# Fitting a minibinder to the toxin CcdB

The binding site considered here, on the toxin CcdB from Nevskiaceae, posed a mixed chemical problem. Nonpolar side chains lay beside backbone groups and charged loops, so a binder had to cover greasy surface without stranding polar atoms away from water. An 88-residue minibinder was altered one swap at a time, always starting from the best design so far. All structures and effects described here were computed, not measured.

Target sequence: MQFTVYRNLRRSQQDVPYLLDVQSDLLDIGTRMVVPLVAAARFPDHLRRLNPSFTVEDQCVIASTADLAAVISSDLSEPVTSLSAAQHDIRAALEFLLTGIDL

Starting binder: SIEELARRVRRRLQRRAREAARTKGYDIVISPLDPDHPNPFVLDIYRDGDYSASMFIYMGEFLGPDVTDDDVDDLFDSKLDMFEALFV

The two are predicted to dock like this:
């Protein structure tokens, strides 16, 4: 489901604790577009418009929007929460990525 | 021109993809997302013949028109590092 936050189950979870699903729910194609959510301490200098911040499980994370990736849907197995309430900031970051205006 | 820059960047990415196949065993197919537009480039990454993930390189991630091979290499390496963090 769009804007669902999934736990990163890989050993990198200290640096990249979550993946944010940004794909429309109308597209069922076997893959999902995700944005890595990076631990704020590991992402010390970022553009606020491109890399919005959120709180997930009381941890501050930064959306590493330029690292947008397509992943196999079955790799997204542990939902944690939804960021649908913050979708405006997420959509704005994606729009900035596509236009390149924050350089 | 933007088309000339995109062709140079694509050629460099393809060279880096061949190197990754030799040194890390990742088969990476570089293509434009839209064949009529040189932005973004899609990195389709396969491991042992199986699709693993796709990463993207947007021309806007470069900080100006004077893009060097080192700039392309640095960005490619950054994308590959994130891929490894998430999927390896």
């Amino acid at each position: 489901m769009q804007f669902t936050v999934y736990r990163n189950l890989r050993r990198s979870q200290q640096d990249v604790p979550y993946l944010l699903d940004v794909q429309s729910d109308l597209l069922d194609i076997g893959t999902r577009m995700v944005v890595p959510l990076v631990a704020a301490a590991r992402f010390p200098d970022h553009l606020r418009r491109l890399n919005p911040s959120f709180t997930v499980e009381d941890q501050c994370v930064i959306a590493s929007t330029a690292d947008l990736a397509a992943v196999i849907s079955s790799d997204l197995s542990e939902p944690v929460t939804s960021l649908s309430a913050a979708q405006h900031d997420i959509r704005a970051a994606l729009e900035f990525l596509l236009t390149g205006i924050d350089l | 021109s933007i088309e000339e820059l995109a062709r140079r960047v694509r050629r460099r990415l393809q060279r880096r993809a061949r190197e990754a196949a030799r040194t890390k065993g990742y088969d990476i197919v570089i293509s434009p997302l839209d064949p009529d537009h040189p932005n973004p480039f899609v990195l389709d990454i396969y491991r042992d013949g199986d699709y693993s993930a796709s990463m993207f390189i947007y021309m806007g991630e470069f900080l100006g028109p004077d893009v060097t091979d080192d700039d392309v290499d640095d960005l490619f390496d950054s994308k590959l590092d994130m891929f490894e963090a998430l999927f390896v």

## 1. Y51R

Y51R, in the binder's third strand, was predicted to bind far more weakly. Tyr51 had packed against the target's Ile72 and hydrogen-bonded to the backbone of its Ala70. With arginine, no reliable pose emerged, suggesting that a flexible, charged chain was a poor substitute for the ring.

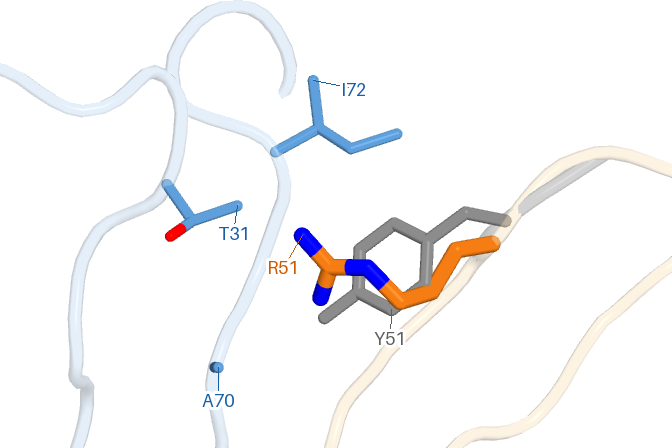
Y51R, laid onto the earlier design's pose near target Thr31, Ala70 and Ile72, with the old side chain gray, the new one orange and target residues blue. Only one of the repeated predictions is pictured each time, with dashes for its possible hydrogen bonds; the description keeps to bonds found in a majority of the models.

## 2. L86F

In the L86F mutant, predicted recognition of the target was poorer. Like leucine, phenylalanine in the binder's second helix touched target Val16, Leu19 and Pro36 and made a backbone hydrogen bond to Arg10. However, binder Met82 lost contact with Val16, so the larger ring may have disturbed the neighboring packing.

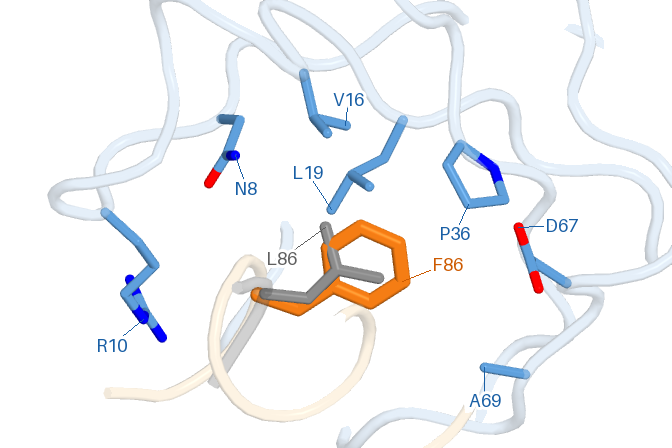
L86F with target Arg10, Val16, Leu19 and Pro36.

## 3. E61S

With E61S in place, predicted binding fell. Glu61, in a binder loop, had only grazed target Ala66, and serine made no consistent contact. Binder Lys79 gained a salt bridge to target Asp67, so the contacts did not readily explain the decline.

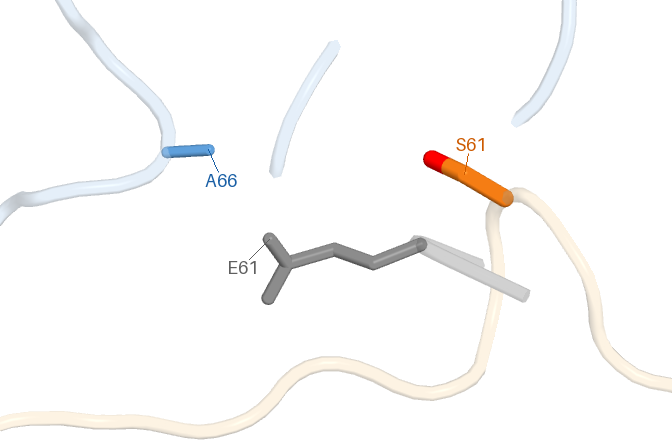
E61S beside target Ala66.

## 4. M55N

The M55N swap gave what was probably a much worse binder, by prediction. Met55, in the third strand, had rested on target Asp67 and Ala69, whereas the mutant could not be placed with confidence. Shorter, polar asparagine presumably could not supply the same nonpolar cover.

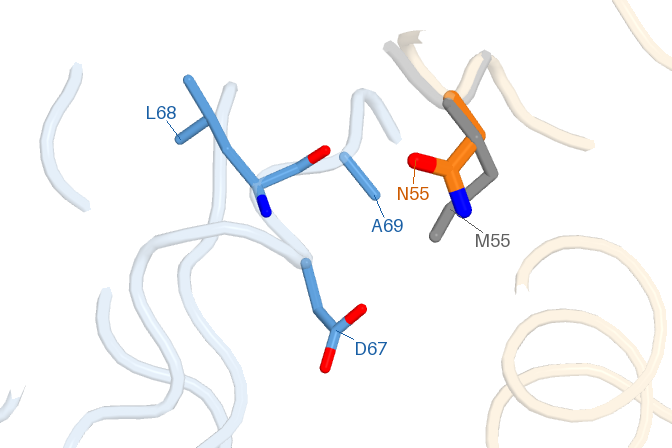
M55N near target Asp67, Leu68 and Ala69.

## 5. Y58T

In the Y58T mutant, computed recognition remained about the same. The binder's loop residue Tyr58 had packed against target Leu97 and Leu98, while threonine merely brushed Leu97. Tyrosine apparently offered little net benefit despite its larger contact.

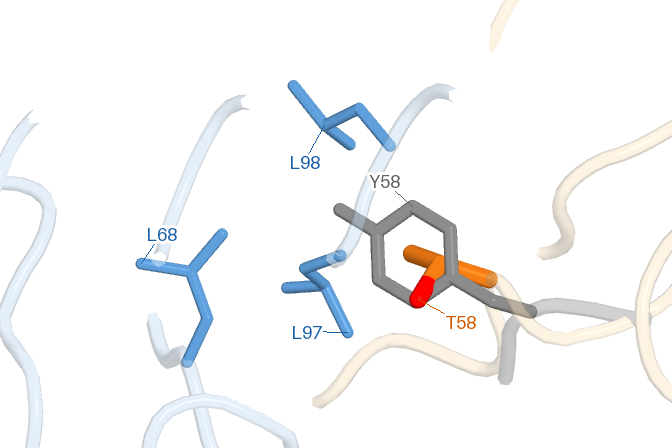
Y58T near target Leu97 and Leu98.

## 6. A53G

With A53G in place, predicted binding rose. Both residues at this third-strand position only skimmed target Ala70. Binder Phe87 gained a backbone hydrogen bond to target Arg10, but Tyr51 lost its bond to Ala70, and Leu86 lost contact with Val16 and Leu19. Removing the methyl group may have let the binder settle differently, although these mixed changes gave no clear explanation. The swap was carried forward.

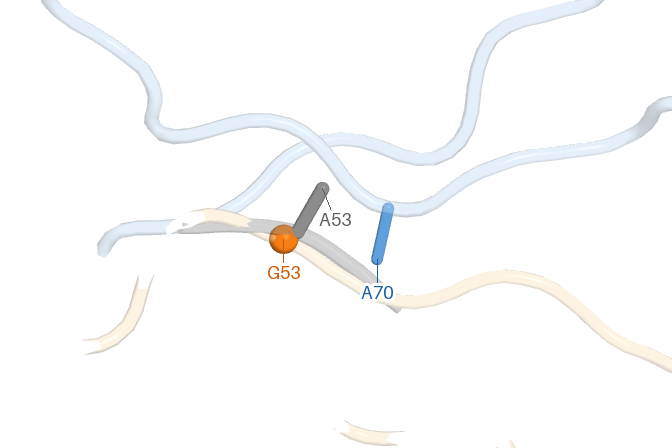
A53G beside target Ala70.

## 7. F87R

F87R was expected to bind far more weakly than the best design so far. Phe87, in the second helix, had covered target Val71 as well as bonding to Arg10 through its backbone. The mutant had no dependable pose. Arginine has the same backbone groups, so the likely fault lay in trading a nonpolar ring for a charge.

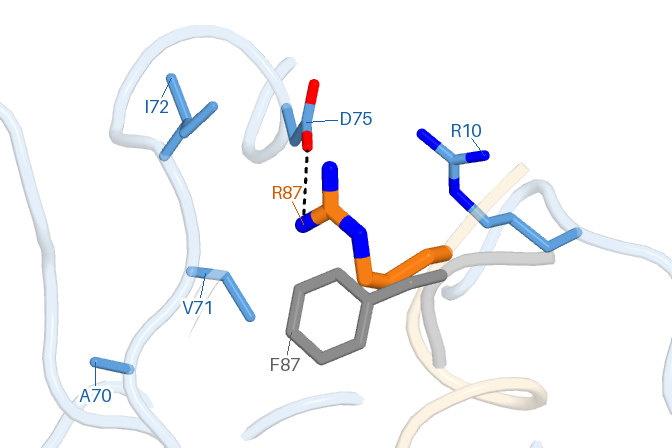
F87R near target Arg10, Val71 and Ile72.

## 8. M55E

In the M55E mutant, predicted recognition was far poorer, and no convincing pose replaced methionine's contacts with target Asp67 and Ala69. Glutamate could have been repelled by Asp67, but uncharged asparagine had also fared badly. Loss of nonpolar packing was the simpler explanation for both.

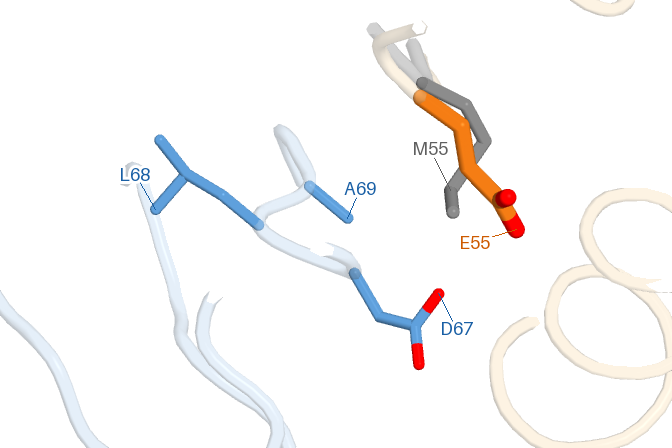
M55E near target Asp67, Leu68 and Ala69.

## 9. G60F

With G60F in place, modelled binding fell. Gly60, in a binder loop, had lightly touched target Ile101. Phenylalanine packed against target Leu97, but binder Phe87 lost its backbone bond to Arg10. The added contact may have come at the cost of a loop shape that glycine adopted easily.

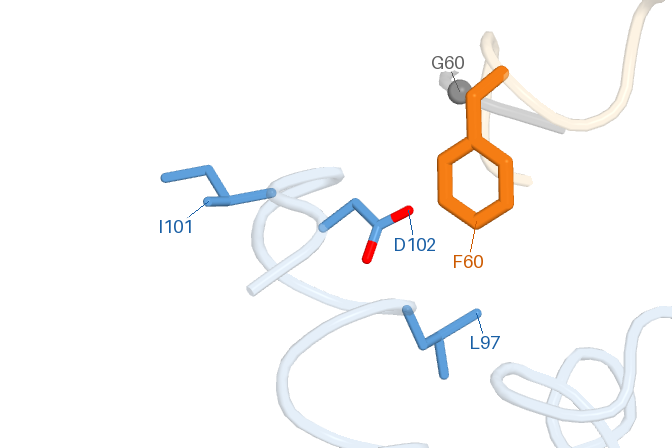
G60F near target Leu97, Ile101 and Asp102.

## 10. G60V

G60V was likewise predicted to be a worse binder. Valine reached target Leu97, and binder Phe56 gained contact with target Leu68. Two nonpolar replacements had now added packing without benefit, consistent with a backbone constraint, which branched valine would meet poorly.

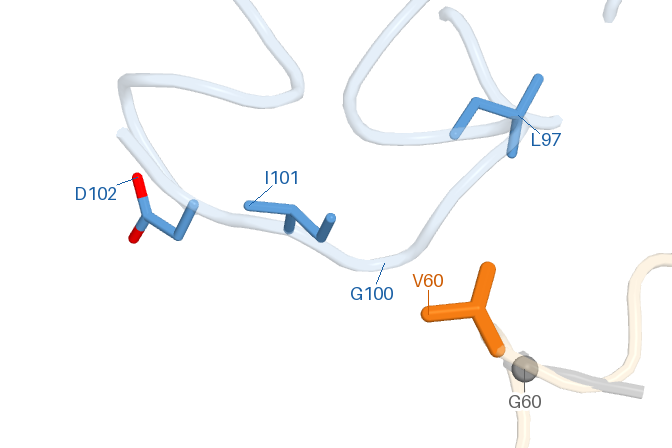
G60V near target Leu97, Gly100 and Ile101.

## 11. A85R

In the A85R mutant, predicted recognition was better. Ala85, in the second helix, had offered only a backbone hydrogen bond to target Ser12. Arginine kept that bond, packed against Ser12 and Val16, and formed a salt bridge with target Asp15. Its long stem and positive tip appeared to suit this partly greasy, partly acidic patch. The swap was retained.

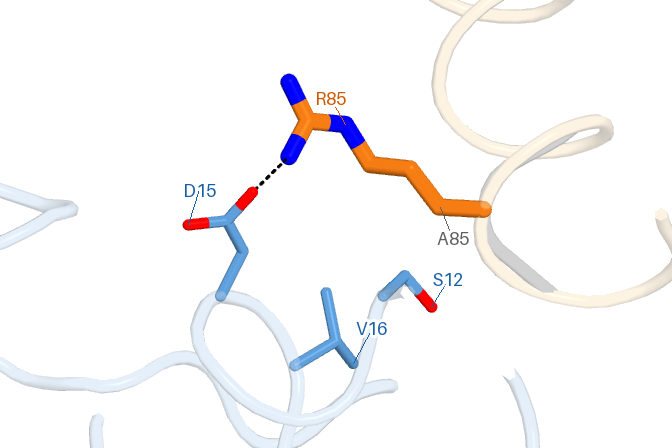
A85R with target Ser12, Asp15 and Val16.

## 12. Y58F

With Y58F in place, computed binding rose. The ring still lay against target Leu97 and Leu98, and binder Glu61 now packed against target Ala66. Tyrosine's hydroxyl may have carried a cost beside the leucines that offset the ring's benefit. That would explain why threonine, lacking the whole ring, had broken even. Phe58 joined Gly53 and Arg85 in the best design so far.

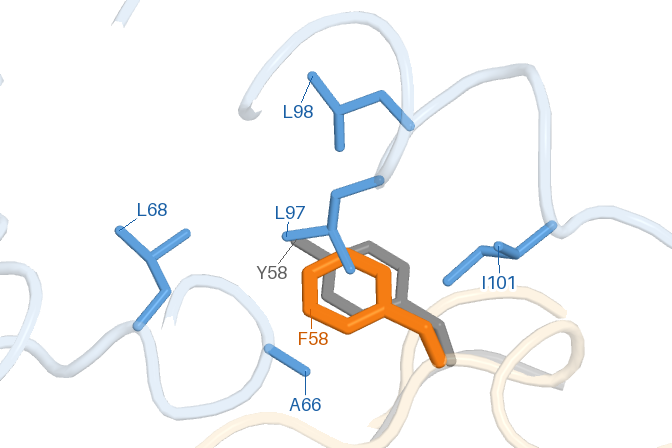
Y58F with target Ala66, Leu97 and Leu98.

## 13. G60N

G60N was probably a neutral change for predicted binding. In place of glycine's faint contact with target Ile101, asparagine hydrogen-bonded to the backbone of Leu97, and binder Phe56 gained contact with target Ala70. Asparagine often tolerates glycine-like backbone angles, which may explain why it fared better than phenylalanine or valine. Glycine was kept.

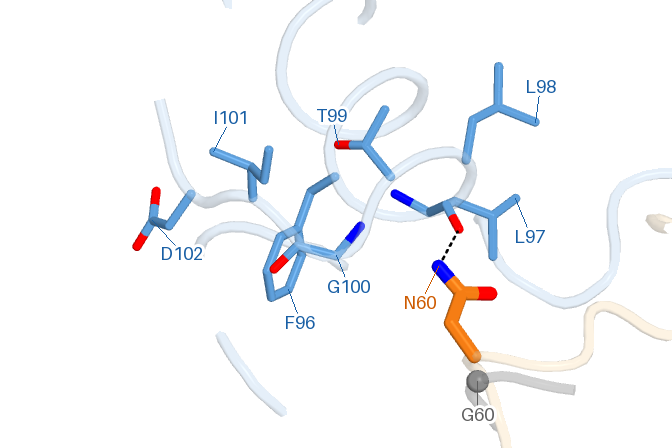
G60N near target Leu97 and Ile101.

## 14. L63I

In the L63I mutant, modelled recognition was essentially intact. Neither side chain at this binder loop position touched the target consistently, so exchanging one nonpolar isomer for another presumably mattered little. Leucine stayed.

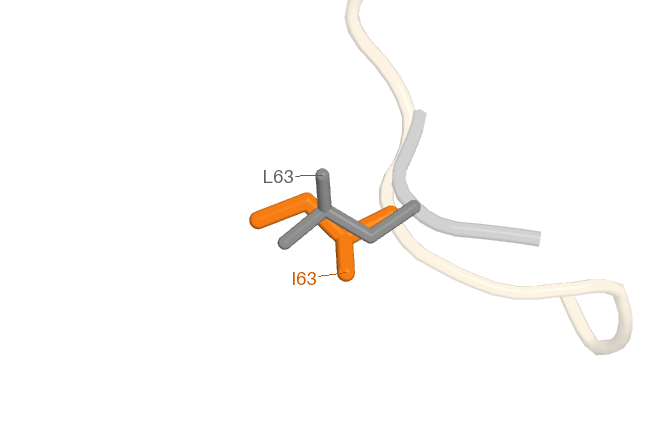
L63I, with no target residue close enough to be drawn.

## 15. Y51Q

With Y51Q in place, predicted binding fell sharply. Glutamine scarcely reached target Ile72, on which tyrosine had packed. Binder Leu86 regained a backbone bond to target Arg10, and Phe87 gained contact with Ala69, but these did not compensate. Tyr51 had already lost its hydrogen bond to Ala70, which pointed to ring packing as its main contribution.

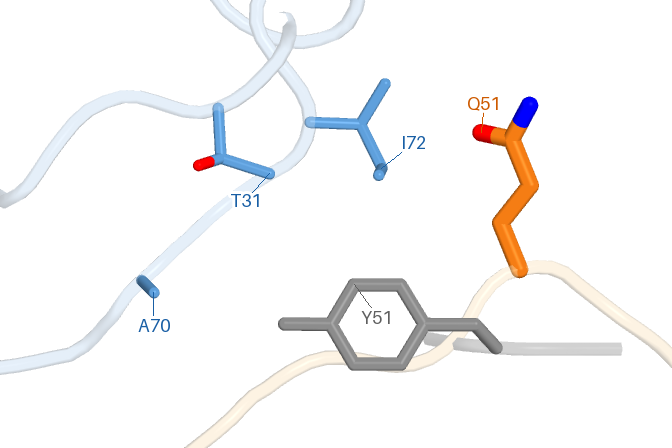
Y51Q near target Thr31, Ala70 and Ile72.

## 16. Y51L

Y51L was also predicted to be a far worse binder. Leucine only grazed target Ile72, and binder Leu86 and Phe87 made the same gains as in the glutamine mutant. Nonpolar character alone thus seemed insufficient, and all three replacements suggested a need for the ring's reach and flat face.

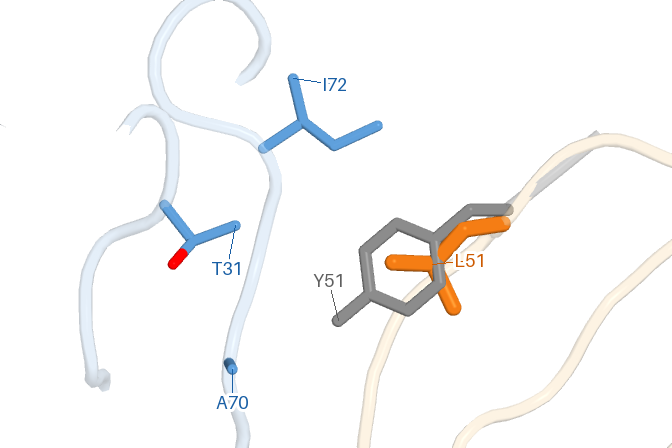
Y51L near target Thr31, Ala70 and Ile72.

## 17. R85T

In the R85T mutant, predicted recognition was poorer. Threonine preserved the backbone bond to target Ser12 and the packing on Ser12 and Val16, but lost both the packing and the salt bridge with Asp15. Reaching that aspartate was therefore the likely source of arginine's advantage, and Arg85 remained.

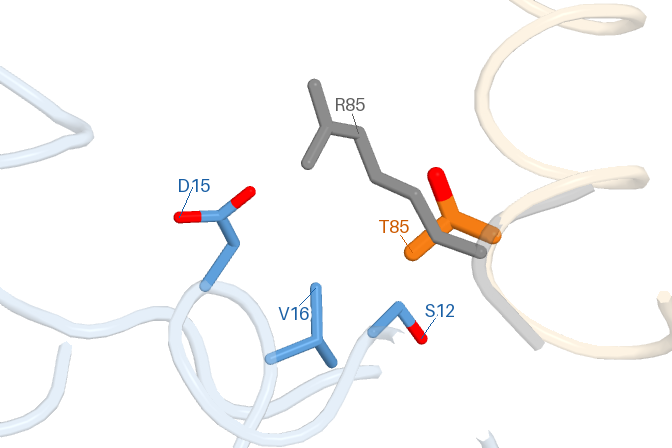
R85T with target Ser12, Asp15 and Val16.

## What the target asked of a binder

The best design overall combined A53G, Y58F and A85R. It was predicted to bind far better than the starting design, with a confidently modelled interface.

Final binder: SIEELARRVRRRLQRRAREAARTKGYDIVISPLDPDHPNPFVLDIYRDGDYSGSMFIFMGEFLGPDVTDDDVDDLFDSKLDMFERLFV

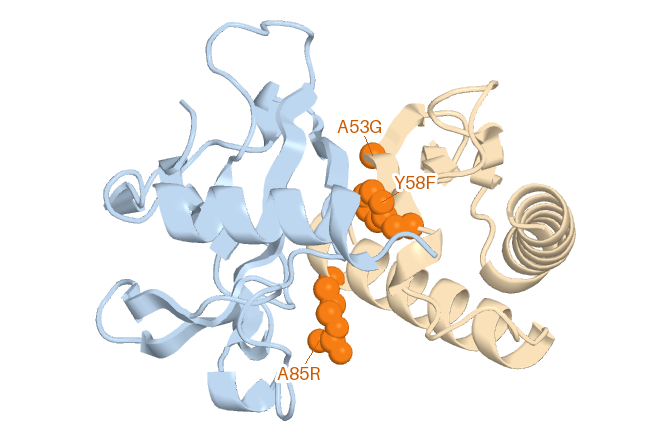
The whole final complex, with the target pale blue, the binder pale orange and the side chains that differ from the start shown as orange spheres.

The predictions favored a largely nonpolar interface around a backbone hydrogen bond between binder Ser54 and target Ala70. The most sensitive binder positions tested were Tyr51 on target Ile72, Met55 against Asp67, and Phe87 on Val71. These appeared to need a large ring, a long nonpolar chain and a nonpolar ring, respectively. Binder Phe56, Lys79 and Met82 also contacted the target but were never varied.

Elsewhere on the binder, the predictions favored phenylalanine at 58 against the target's leucine pair, and arginine at 85 within reach of target Asp15. They preferred glycine at 53, glutamate at 61, leucine at 86, and glycine or asparagine at 60. They argued against polar or charged replacements at 51, 55 and 87, leucine at 51, extra bulk at 86, and nonpolar side chains at 60, where added contact did not bring stronger predicted binding.